# Side-chain swaps in a minibinder against AroM

The target is the bacterial AroM protein.

Target sequence: MKKKIGAITIGQSPRTDVVPEIKAVVGNNIEILEAGALDGLTKDEIDRFIIEKDDYILVSKLRDGSSVKFAERNILERLQKCIYELEDNGAEIIVFICTGCFPDVFKSRKLLIYPQKILHSVVPKISNNKIGIFTPVKDQIKQCYEKWSESGKHIEVVSASPYGDIDKIREAAFSMKEKDVDIIVMDCIGYNMKMKVMVREITGKPVILPRTLVGRIVAEMFD

Starting minibinder sequence: KRRRSSSDDDDEEDEDFVEFAKQLQDLRARGGSTAEYRRVFDDYAAKRGGESKHFRKLRRRYLN

Structure prediction before any mutation:
């Protein structure tokens, strides 16, 4: 019988643009159950969320392919409901398919796997110099510096949306090439393997892609 | 497309924070003195205030 894991998106499930690449790493012996914090909401309803000063900004792709920005605060209750749903459906662990920083407020009978915690524990210990960070939008640059400030490492940040024109990713990669970093993190689950390969080829630097990192961690636990 | 809430003042504030963060990173890389750190924190606070949770956490990290 297949092992079941839960995957929570801060957007709308199913993430057909994300989960297949995770599945390719995890393998066929794992079933991935999905739940999304914005499931059942229209773009108009999401656009009415109020973003306040100093809110943590999240960016996600909706089921219709459009992109939205909203505050993490808007979805915490919905994320908790997603956790309970995945537990009830037999998930053995629950993974966030998001690199966001979440407050320590969630309750679960299962391990909750946060890619942000993994990245921030691992990447600073690999880097000997500067860490390059891709973040989706300009509005997230400040929070990216805040997010990575506790690492004690020098970071260089560029913004380019994983949901827009791929030529923006290319331009950002040329910019990153000039910043003398020794490792790059594409700090959003929305970045894909094609973008990782492009950034690595342009910069000549190792690139960590959170979606496949999540897959490798899950594979390690259950292979 | 609908924009999230932002203004020219918010953009300037974000740019000021990023510059502040880079200054802290440069001091850390070269082993800056406590006096140099205090100056960077004081300059940012004079410009934008020292009341945010993130600012206070950073100050505690570098000056205490």
């Amino acid at each position: 019988m297949k092992k079941k894991i839960g995957a929570i998106t801060i957007g709308q499930s199913p993430r057909t643009d994300v989960v297949p690449e995770i599945k390719a790493v995890v393998g066929n012996n794992i079933e991935i159950l999905e739940a999304g914090a914005l499931d059942g909401l229209t773009k108009d309803e999401i656009d009415r969320f109020i973003i306040e000063k100093d809110d943590y900004i999240l960016v996600s792709k909706l089921r219709d392919g459009s992109s939205v920005k909203f505050a993490e605060r808007n979805i915490l209750e919905r994320l908790q409901k997603c956790i309970y749903e995945l537990e009830d459906n037999g998930a053995e662990i629950i993974v966030f398919i998001c690199t966001g920083c979440f407050p320590d407020v969630f309750k679960s009978r299962k391990l909750l796997i946060y890619p942000q915690k993994i990245l921030h524990s691992v990447v600073p210990k690999i880097s000997n110099n500067k860490i390059g960070i891709f973040t989706p939008v300009k509005d997230q640059i400040k929070q990216c510096y805040e997010k990575w400030s506790e690492s004690g490492k020098h970071i260089e940040v560029v913004s380019a949306s994983p949901y827009g024109d791929i030529d923006k990713i290319r331009e950002a990669a040329f910019s990153m090439k000039e910043k003398d970093v020794d490792i790059i993190v594409m700090d959003c689950i929305g970045y894909n393997m094609k973008m990782k390969v492009m950034v690595r080829e342009i910069t000549g630097k190792p690139v960590i892609l959170p979606r496949t990192l999540v897959g490798r961690i899950v594979a390690e636990m259950f292979d | 497309k609908r924009r999230r809430s932002s203004s020219d003042d918010d953009d300037e504030e974000d740019e000021d924070f990023v510059e502040f963060a880079k200054q802290l990173q440069d001091l850390r890389a070269r082993g800056g003195s406590t006096a140099e750190y205090r100056r960077v924190f004081d300059d940012y606070a004079a410009k934008r205030g020292g009341e945010s949770k993130h600012f206070r956490k950073l100050r505690r990290r570098y000056l205490n």

All structures here are computed, and the changes in binding are predictions drawn from them that no experiment has checked.

## Trial 1: Phe17Lys and Arg61His

Swapping binder Phe17 for lysine and Arg61 for histidine gives a poorer predicted binder than the starting design. Originally, Phe17 in helix 1 rests against target Lys142 and Glu146, and Arg61 in helix 3 lies against target Glu150. The variant cannot be placed reliably on the target, so its contacts are unknown. A positive charge beside target Lys142 may be unfavorable, but the two swaps cannot be judged separately. The starting design remains the current lead.

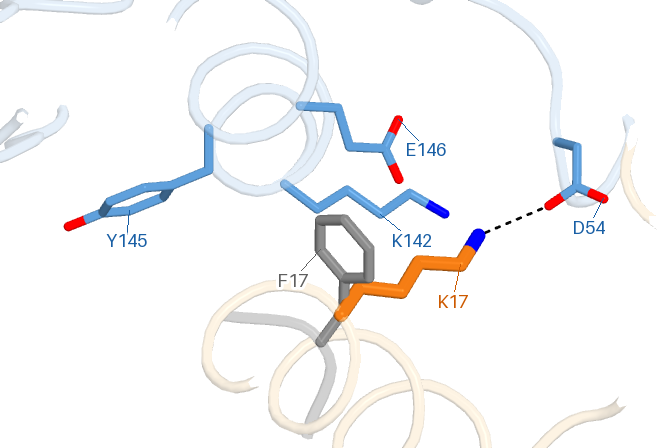
Phe17Lys near target Asp54, Lys142, Tyr145 and Glu146, with the old side chain gray, the new one orange and target residues blue. The close-ups each come from a single predicted structure, whose polar contacts are dashed; the text counts only contacts that most of the models share.

## Trial 2: Ala21Thr and Tyr62Ile

Together, Ala21Thr and Tyr62Ile are predicted to diminish binding. In the current lead, Ala21 in helix 1 sits against target Tyr145, while Tyr62 in helix 3 only grazes target Ser149. No dependable binding arrangement emerges for the variant. Threonine could crowd the target's ring, and both new residues branch near the backbone, which can strain a helix, but these are only possibilities. Neither swap is kept.

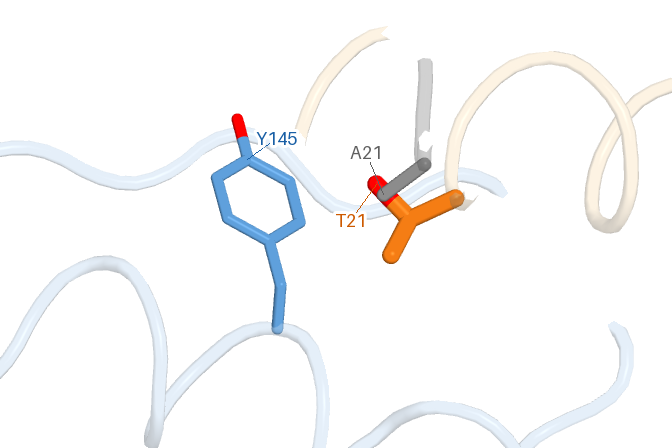
Ala21Thr beside target Tyr145.

## Trial 3: Asp14Asn and Tyr62Arg

Combining Asp14Asn with Tyr62Arg leaves predicted binding about the same. Binder Asp14, in helix 1, lies against target Lys142, whereas the neutral asparagine just brushes target Lys138. Arg62 finds no lasting partner.

The binder also shifts. Its Phe17 reaches target Tyr145, and its Asp26 and Ser52 form hydrogen bonds to target His154 and Glu146, respectively, while its Arg61 stops resting on target Glu150. Gains and losses may cancel, and the current lead stays.

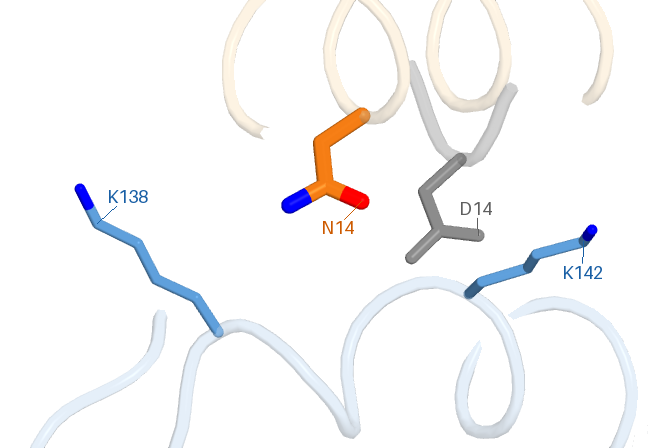
Asp14Asn with target Lys138 and Lys142.

## Trial 4: Lys22His

The Lys22His variant is a far better predicted binder. Lysine at this helix 1 position simply leans on target Tyr145. Histidine keeps that contact, adds packing against target His154, and forms hydrogen bonds to target Tyr145 and the backbone of target Ile155. Its compact ring can both pack and hydrogen bond, which plausibly suits a patch where aromatic side chains adjoin accessible backbone.

As the binder repositions, its Glu13 gains a salt bridge to target Lys142, its Arg28 a hydrogen bond to the backbone of target Ser149, and its Lys53 a backbone hydrogen bond to target Asp54. Binder Phe17 and His54 give up packing against target Glu146. The benefit may therefore extend beyond the swapped residue. This design becomes the current lead.

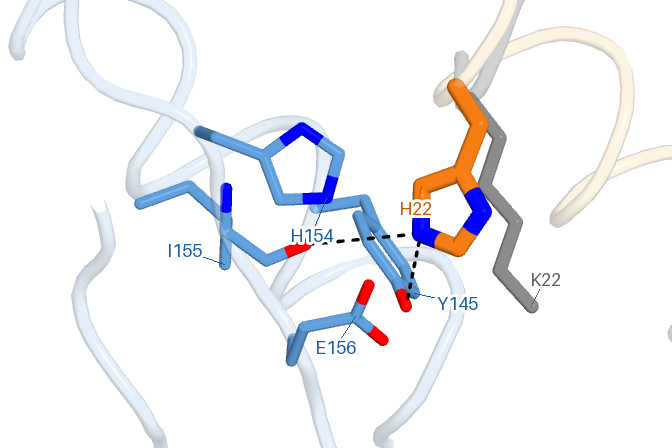
Lys22His among target Tyr145, His154, Ile155 and Glu156.

## Trial 5: Glu51Asp

Glu51Asp makes little difference to predicted binding. This binder loop position has only glancing contact with target Asp54, before and after. Shortening a peripheral side chain while keeping its charge probably changes little that the target can sense. The swap is not carried forward.

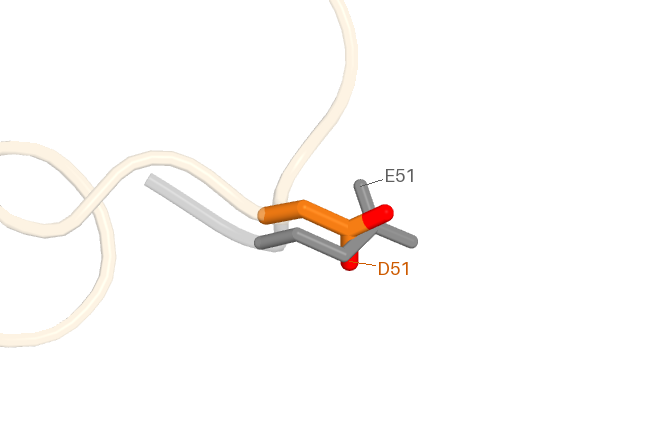
Glu51Asp, with no target residue near enough to be drawn.

## Trial 6: His22Leu and His54Tyr

The pair His22Leu and His54Tyr is predicted to diminish binding sharply. Binder Leu22 still touches target Tyr145, but loses the packing on target His154 and the hydrogen bonds that histidine makes. In helix 3, binder His54 lies against target Lys142 and Gln143 and hydrogen bonds to target Glu146; tyrosine merely rests on Glu146.

The binder moves, losing its links to target Asp54 and the Ser149 backbone through Lys53 and Arg28. Some new contacts form, but binder Asp14 also approaches the similarly charged target Asp139. Lost hydrogen bonds are a likely cause, though neither swap can be singled out. Both histidines stay.

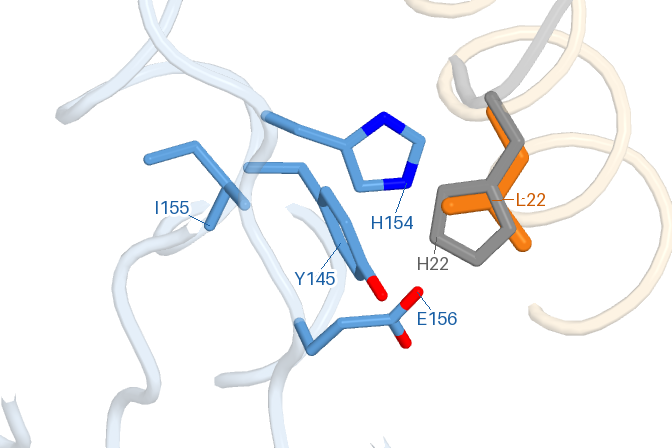
His22Leu with target Tyr145, His154, Ile155 and Glu156.

## Trial 7: Gln25Met

Gln25Met yields a poorer predicted binder. In helix 1, Gln25 fits against target His154 and Ile155 and hydrogen bonds to the Ile155 backbone. Methionine preserves the packing and even reaches target Tyr145, but lacks the amide that makes the bond. Extra nonpolar contact apparently cannot replace a polar link to this target strand, so Gln25 is retained.

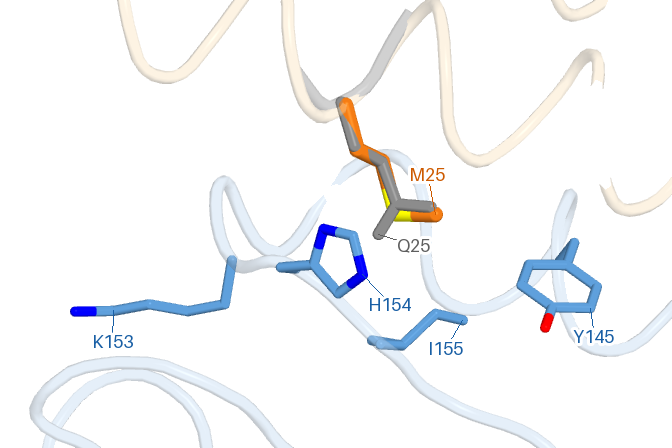
Gln25Met beside target Tyr145, Lys153, His154 and Ile155.

## Trial 8: Arg61Asn

With Arg61Asn, predicted binding is essentially unchanged. Binder Arg61 hydrogen bonds to target Ser149 and the Glu146 backbone, and lies along target Glu150 in a salt bridge. The shorter asparagine keeps only the bond to Ser149. The contacts alone do not explain why this loss is tolerated; perhaps exposed polar interactions gain little over contact with water. The current lead keeps arginine.

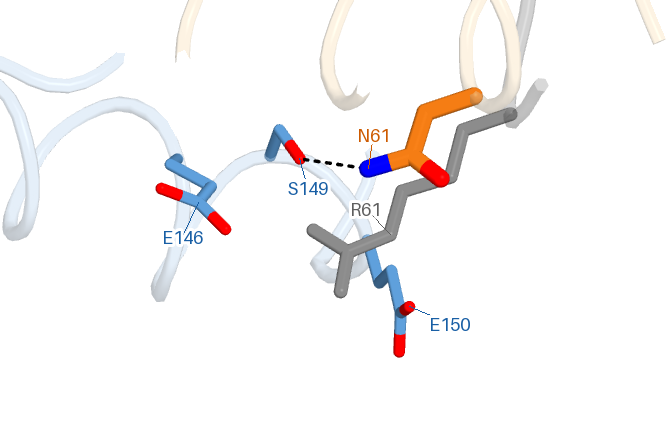
Arg61Asn near target Glu146, Ser149 and Glu150.

## Trial 9: Glu13Arg

The charge reversal Glu13Arg is predicted to diminish binding. Glu13, in binder helix 1, forms a salt bridge with target Lys142, while arginine makes no persistent contact. The cost could come from losing the bridge or from bringing positive charge near a lysine, and this trial alone cannot distinguish the two. The swap is dropped.

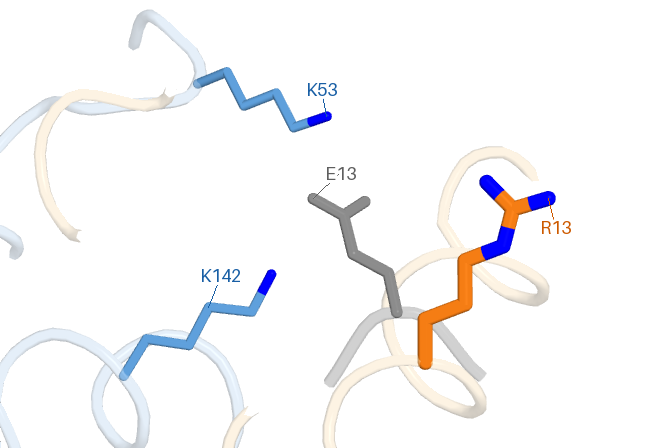
Glu13Arg with the target's Lys53 and Lys142.

## Trial 10: Lys53Arg and Lys57Glu

Two helix 3 swaps, Lys53Arg and Lys57Glu, are together predicted to boost binding. Binder Lys53 touches target Asp54 and hydrogen bonds to it through the binder backbone. Arginine keeps these contacts, adds a bond to the backbone of target Asp54, and forms a salt bridge with target Glu146. Binder Arg56 also gains a salt bridge to target Asp54.

Position 57 looks less favorable: lysine pairs with target Glu146, whereas glutamate sets a like charge against it. Arginine's broad, positive head may outweigh that repulsion, but neither swap is tested alone. Both enter the current lead.

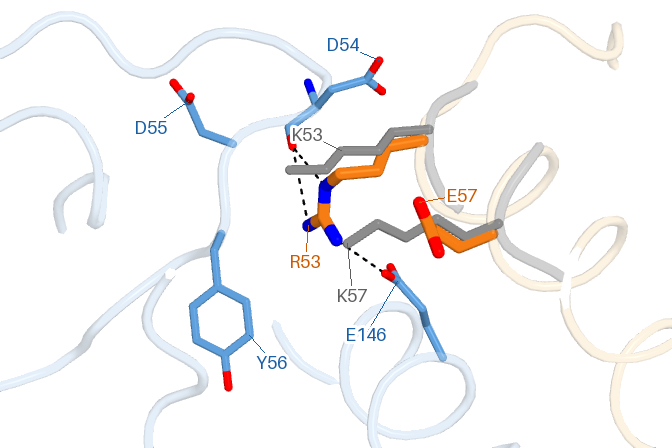
Lys53Arg and Lys57Glu near target Asp54, Asp55, Tyr56 and Glu146.

## Trial 11: Gln25Met and His54Glu

A design carrying Gln25Met and His54Glu is a poorer predicted binder than the current lead. Methionine again adds contact with target Tyr145 at the expense of hydrogen bonds, here to target His154 and the Ile155 backbone. Binder Glu54 lies against target Lys142, Gln143 and Glu146, without histidine's hydrogen bond to Glu146. New contacts from binder Leu58 and Arg61 to that glutamate apparently do not compensate. The result agrees with trial 7 but leaves the separate effect of His54Glu open. Both swaps are discarded.

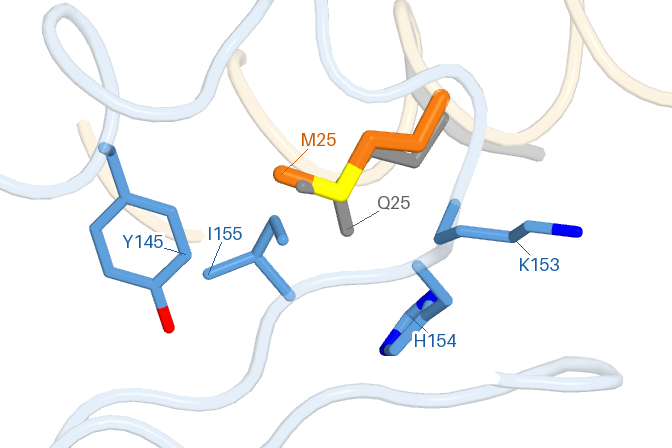
Gln25Met among target Tyr145, Lys153, His154 and Ile155.

## Trial 12: Glu13Asp and Tyr62Arg

Pairing Glu13Asp with Tyr62Arg is predicted to diminish binding. Binder Asp13 maintains the salt bridge to target Lys142, and Arg62 loses only tyrosine's faint touch on target Ser149. Binder Arg61 even gains a salt bridge with target Glu146. These contacts do not account for the decline. The current lead is unchanged.

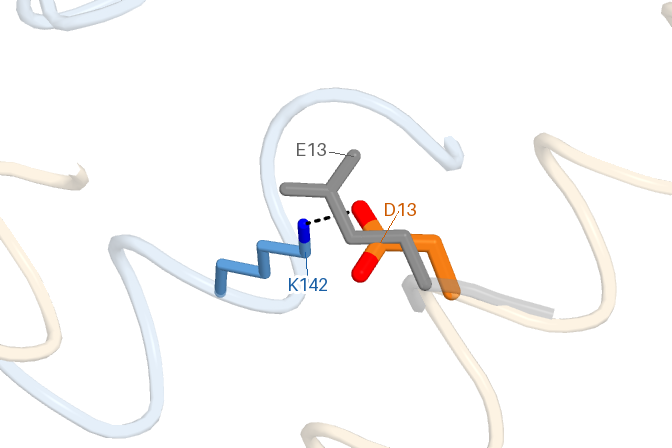
Glu13Asp beside target Lys142.

## Trial 13: Gln25Trp

Gln25Trp produces a far poorer predicted binder. Glutamine fits against target His154 and Ile155 and hydrogen bonds to both, while the tryptophan variant has no trustworthy placement on the target. The large, rigid ring probably cannot reproduce the amide's bonds and may crowd the strand as well. Gln25 stays.

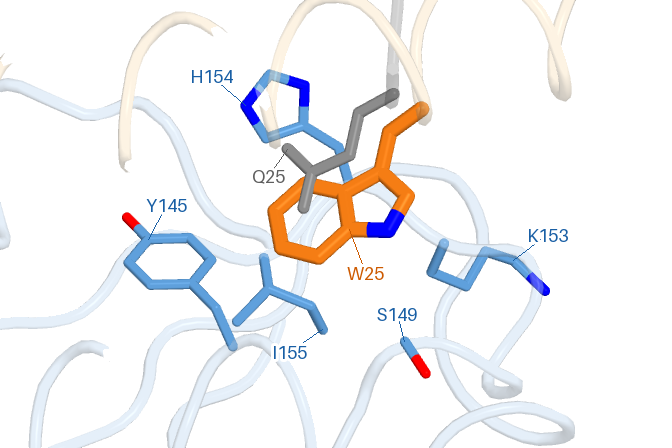
Gln25Trp with target Tyr145, Ser149, Lys153, His154 and Ile155.

## Trial 14: Glu13Ala

Predicted binding holds roughly steady with Glu13Ala. The salt bridge to target Lys142 disappears, and alanine scarcely reaches that residue. The bridge thus seems dispensable, which suggests that the decline in trial 9 owes more to introducing arginine than to removing glutamate. The current lead retains Glu13.

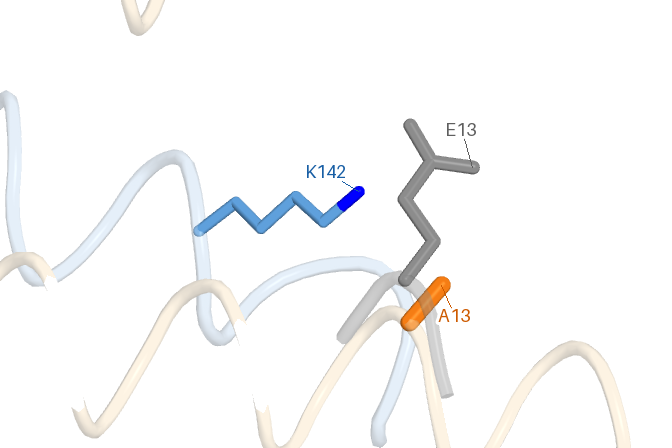
Glu13Ala near target Lys142.

## Trial 15: Asp14Leu

Asp14Leu is predicted to boost binding. In the current lead, Asp14 forms a salt bridge with target Lys142. Leucine instead nestles against Lys138, Ile141 and Lys142 on the target helix. Lysines carry long hydrocarbon stems beneath their charged tips, and together with isoleucine these can offer a nonpolar surface. Covering it is probably worth more than an exposed charge pair. Leu14 joins the current lead.

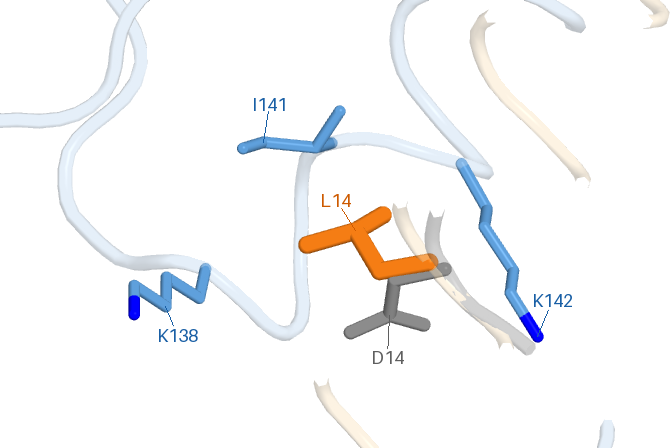
Asp14Leu among target Lys138, Ile141 and Lys142.

## Trial 16: Glu13Asp

On its own, Glu13Asp gives a comparable predicted binder. The shorter acid still pairs with target Lys142, and binder His22 loses a hydrogen bond to target Glu156 at no evident cost. This casts some suspicion on Tyr62Arg in trial 12, although the surrounding design differs and that swap accompanies no decline in trial 3. Glu13Asp is not adopted.

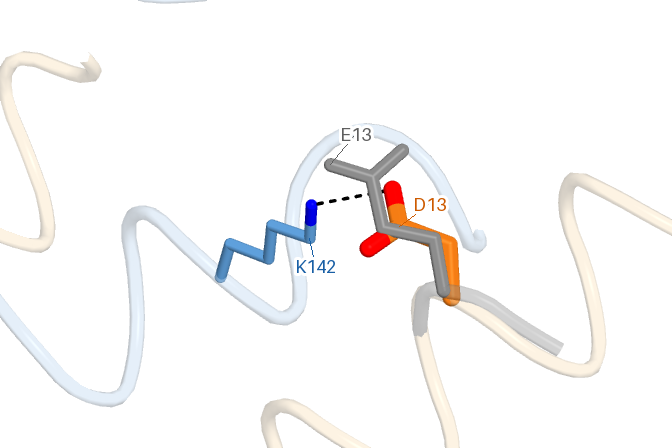
Glu13Asp with target Lys142.

## The final design

The best design overall carries Asp14Leu, Lys22His, Lys53Arg and Lys57Glu. It is a far better predicted binder than the start, and its interface is modeled with confidence.

Final sequence: KRRRSSSDDDDEELEDFVEFAHQLQDLRARGGSTAEYRRVFDDYAAKRGGESRHFRELRRRYLN

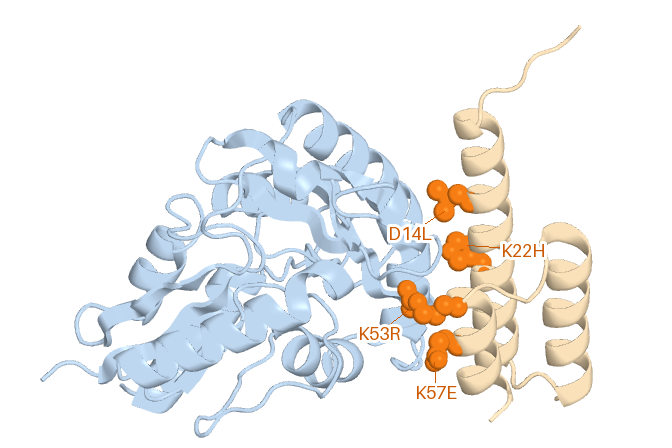
The whole final complex, with the target pale blue, the binder pale orange and side chains that differ from the start as orange spheres.

## What AroM wants from a binder

The predictions favor a helix 1 that combines packing with hydrogen bonds around target Tyr145, His154 and Ile155. Histidine at binder position 22 brings the largest gain, and glutamine at 25 outperforms both methionine and tryptophan. Binder Phe17, Val18 and Ala21 provide nonpolar contact with target Tyr145, though none is tested alone. At position 14, the preference is for a hydrophobic residue such as leucine, facing target Ile141 and the neighboring lysines.

In helix 3, the favored design places Arg53 and His54 at the acidic patch formed by target Asp54 and Glu146, with Arg53 supported only in combination with Glu57. Binder positions 13, 51 and 61 tolerate some change, so a modeled salt bridge is not always essential.

The predictions argue against nonpolar or bulky replacements for Gln25, arginine at position 13, and replacing His22 and His54 together. They also advise caution with lysine at 17 and threonine at 21, each seen only in a paired swap.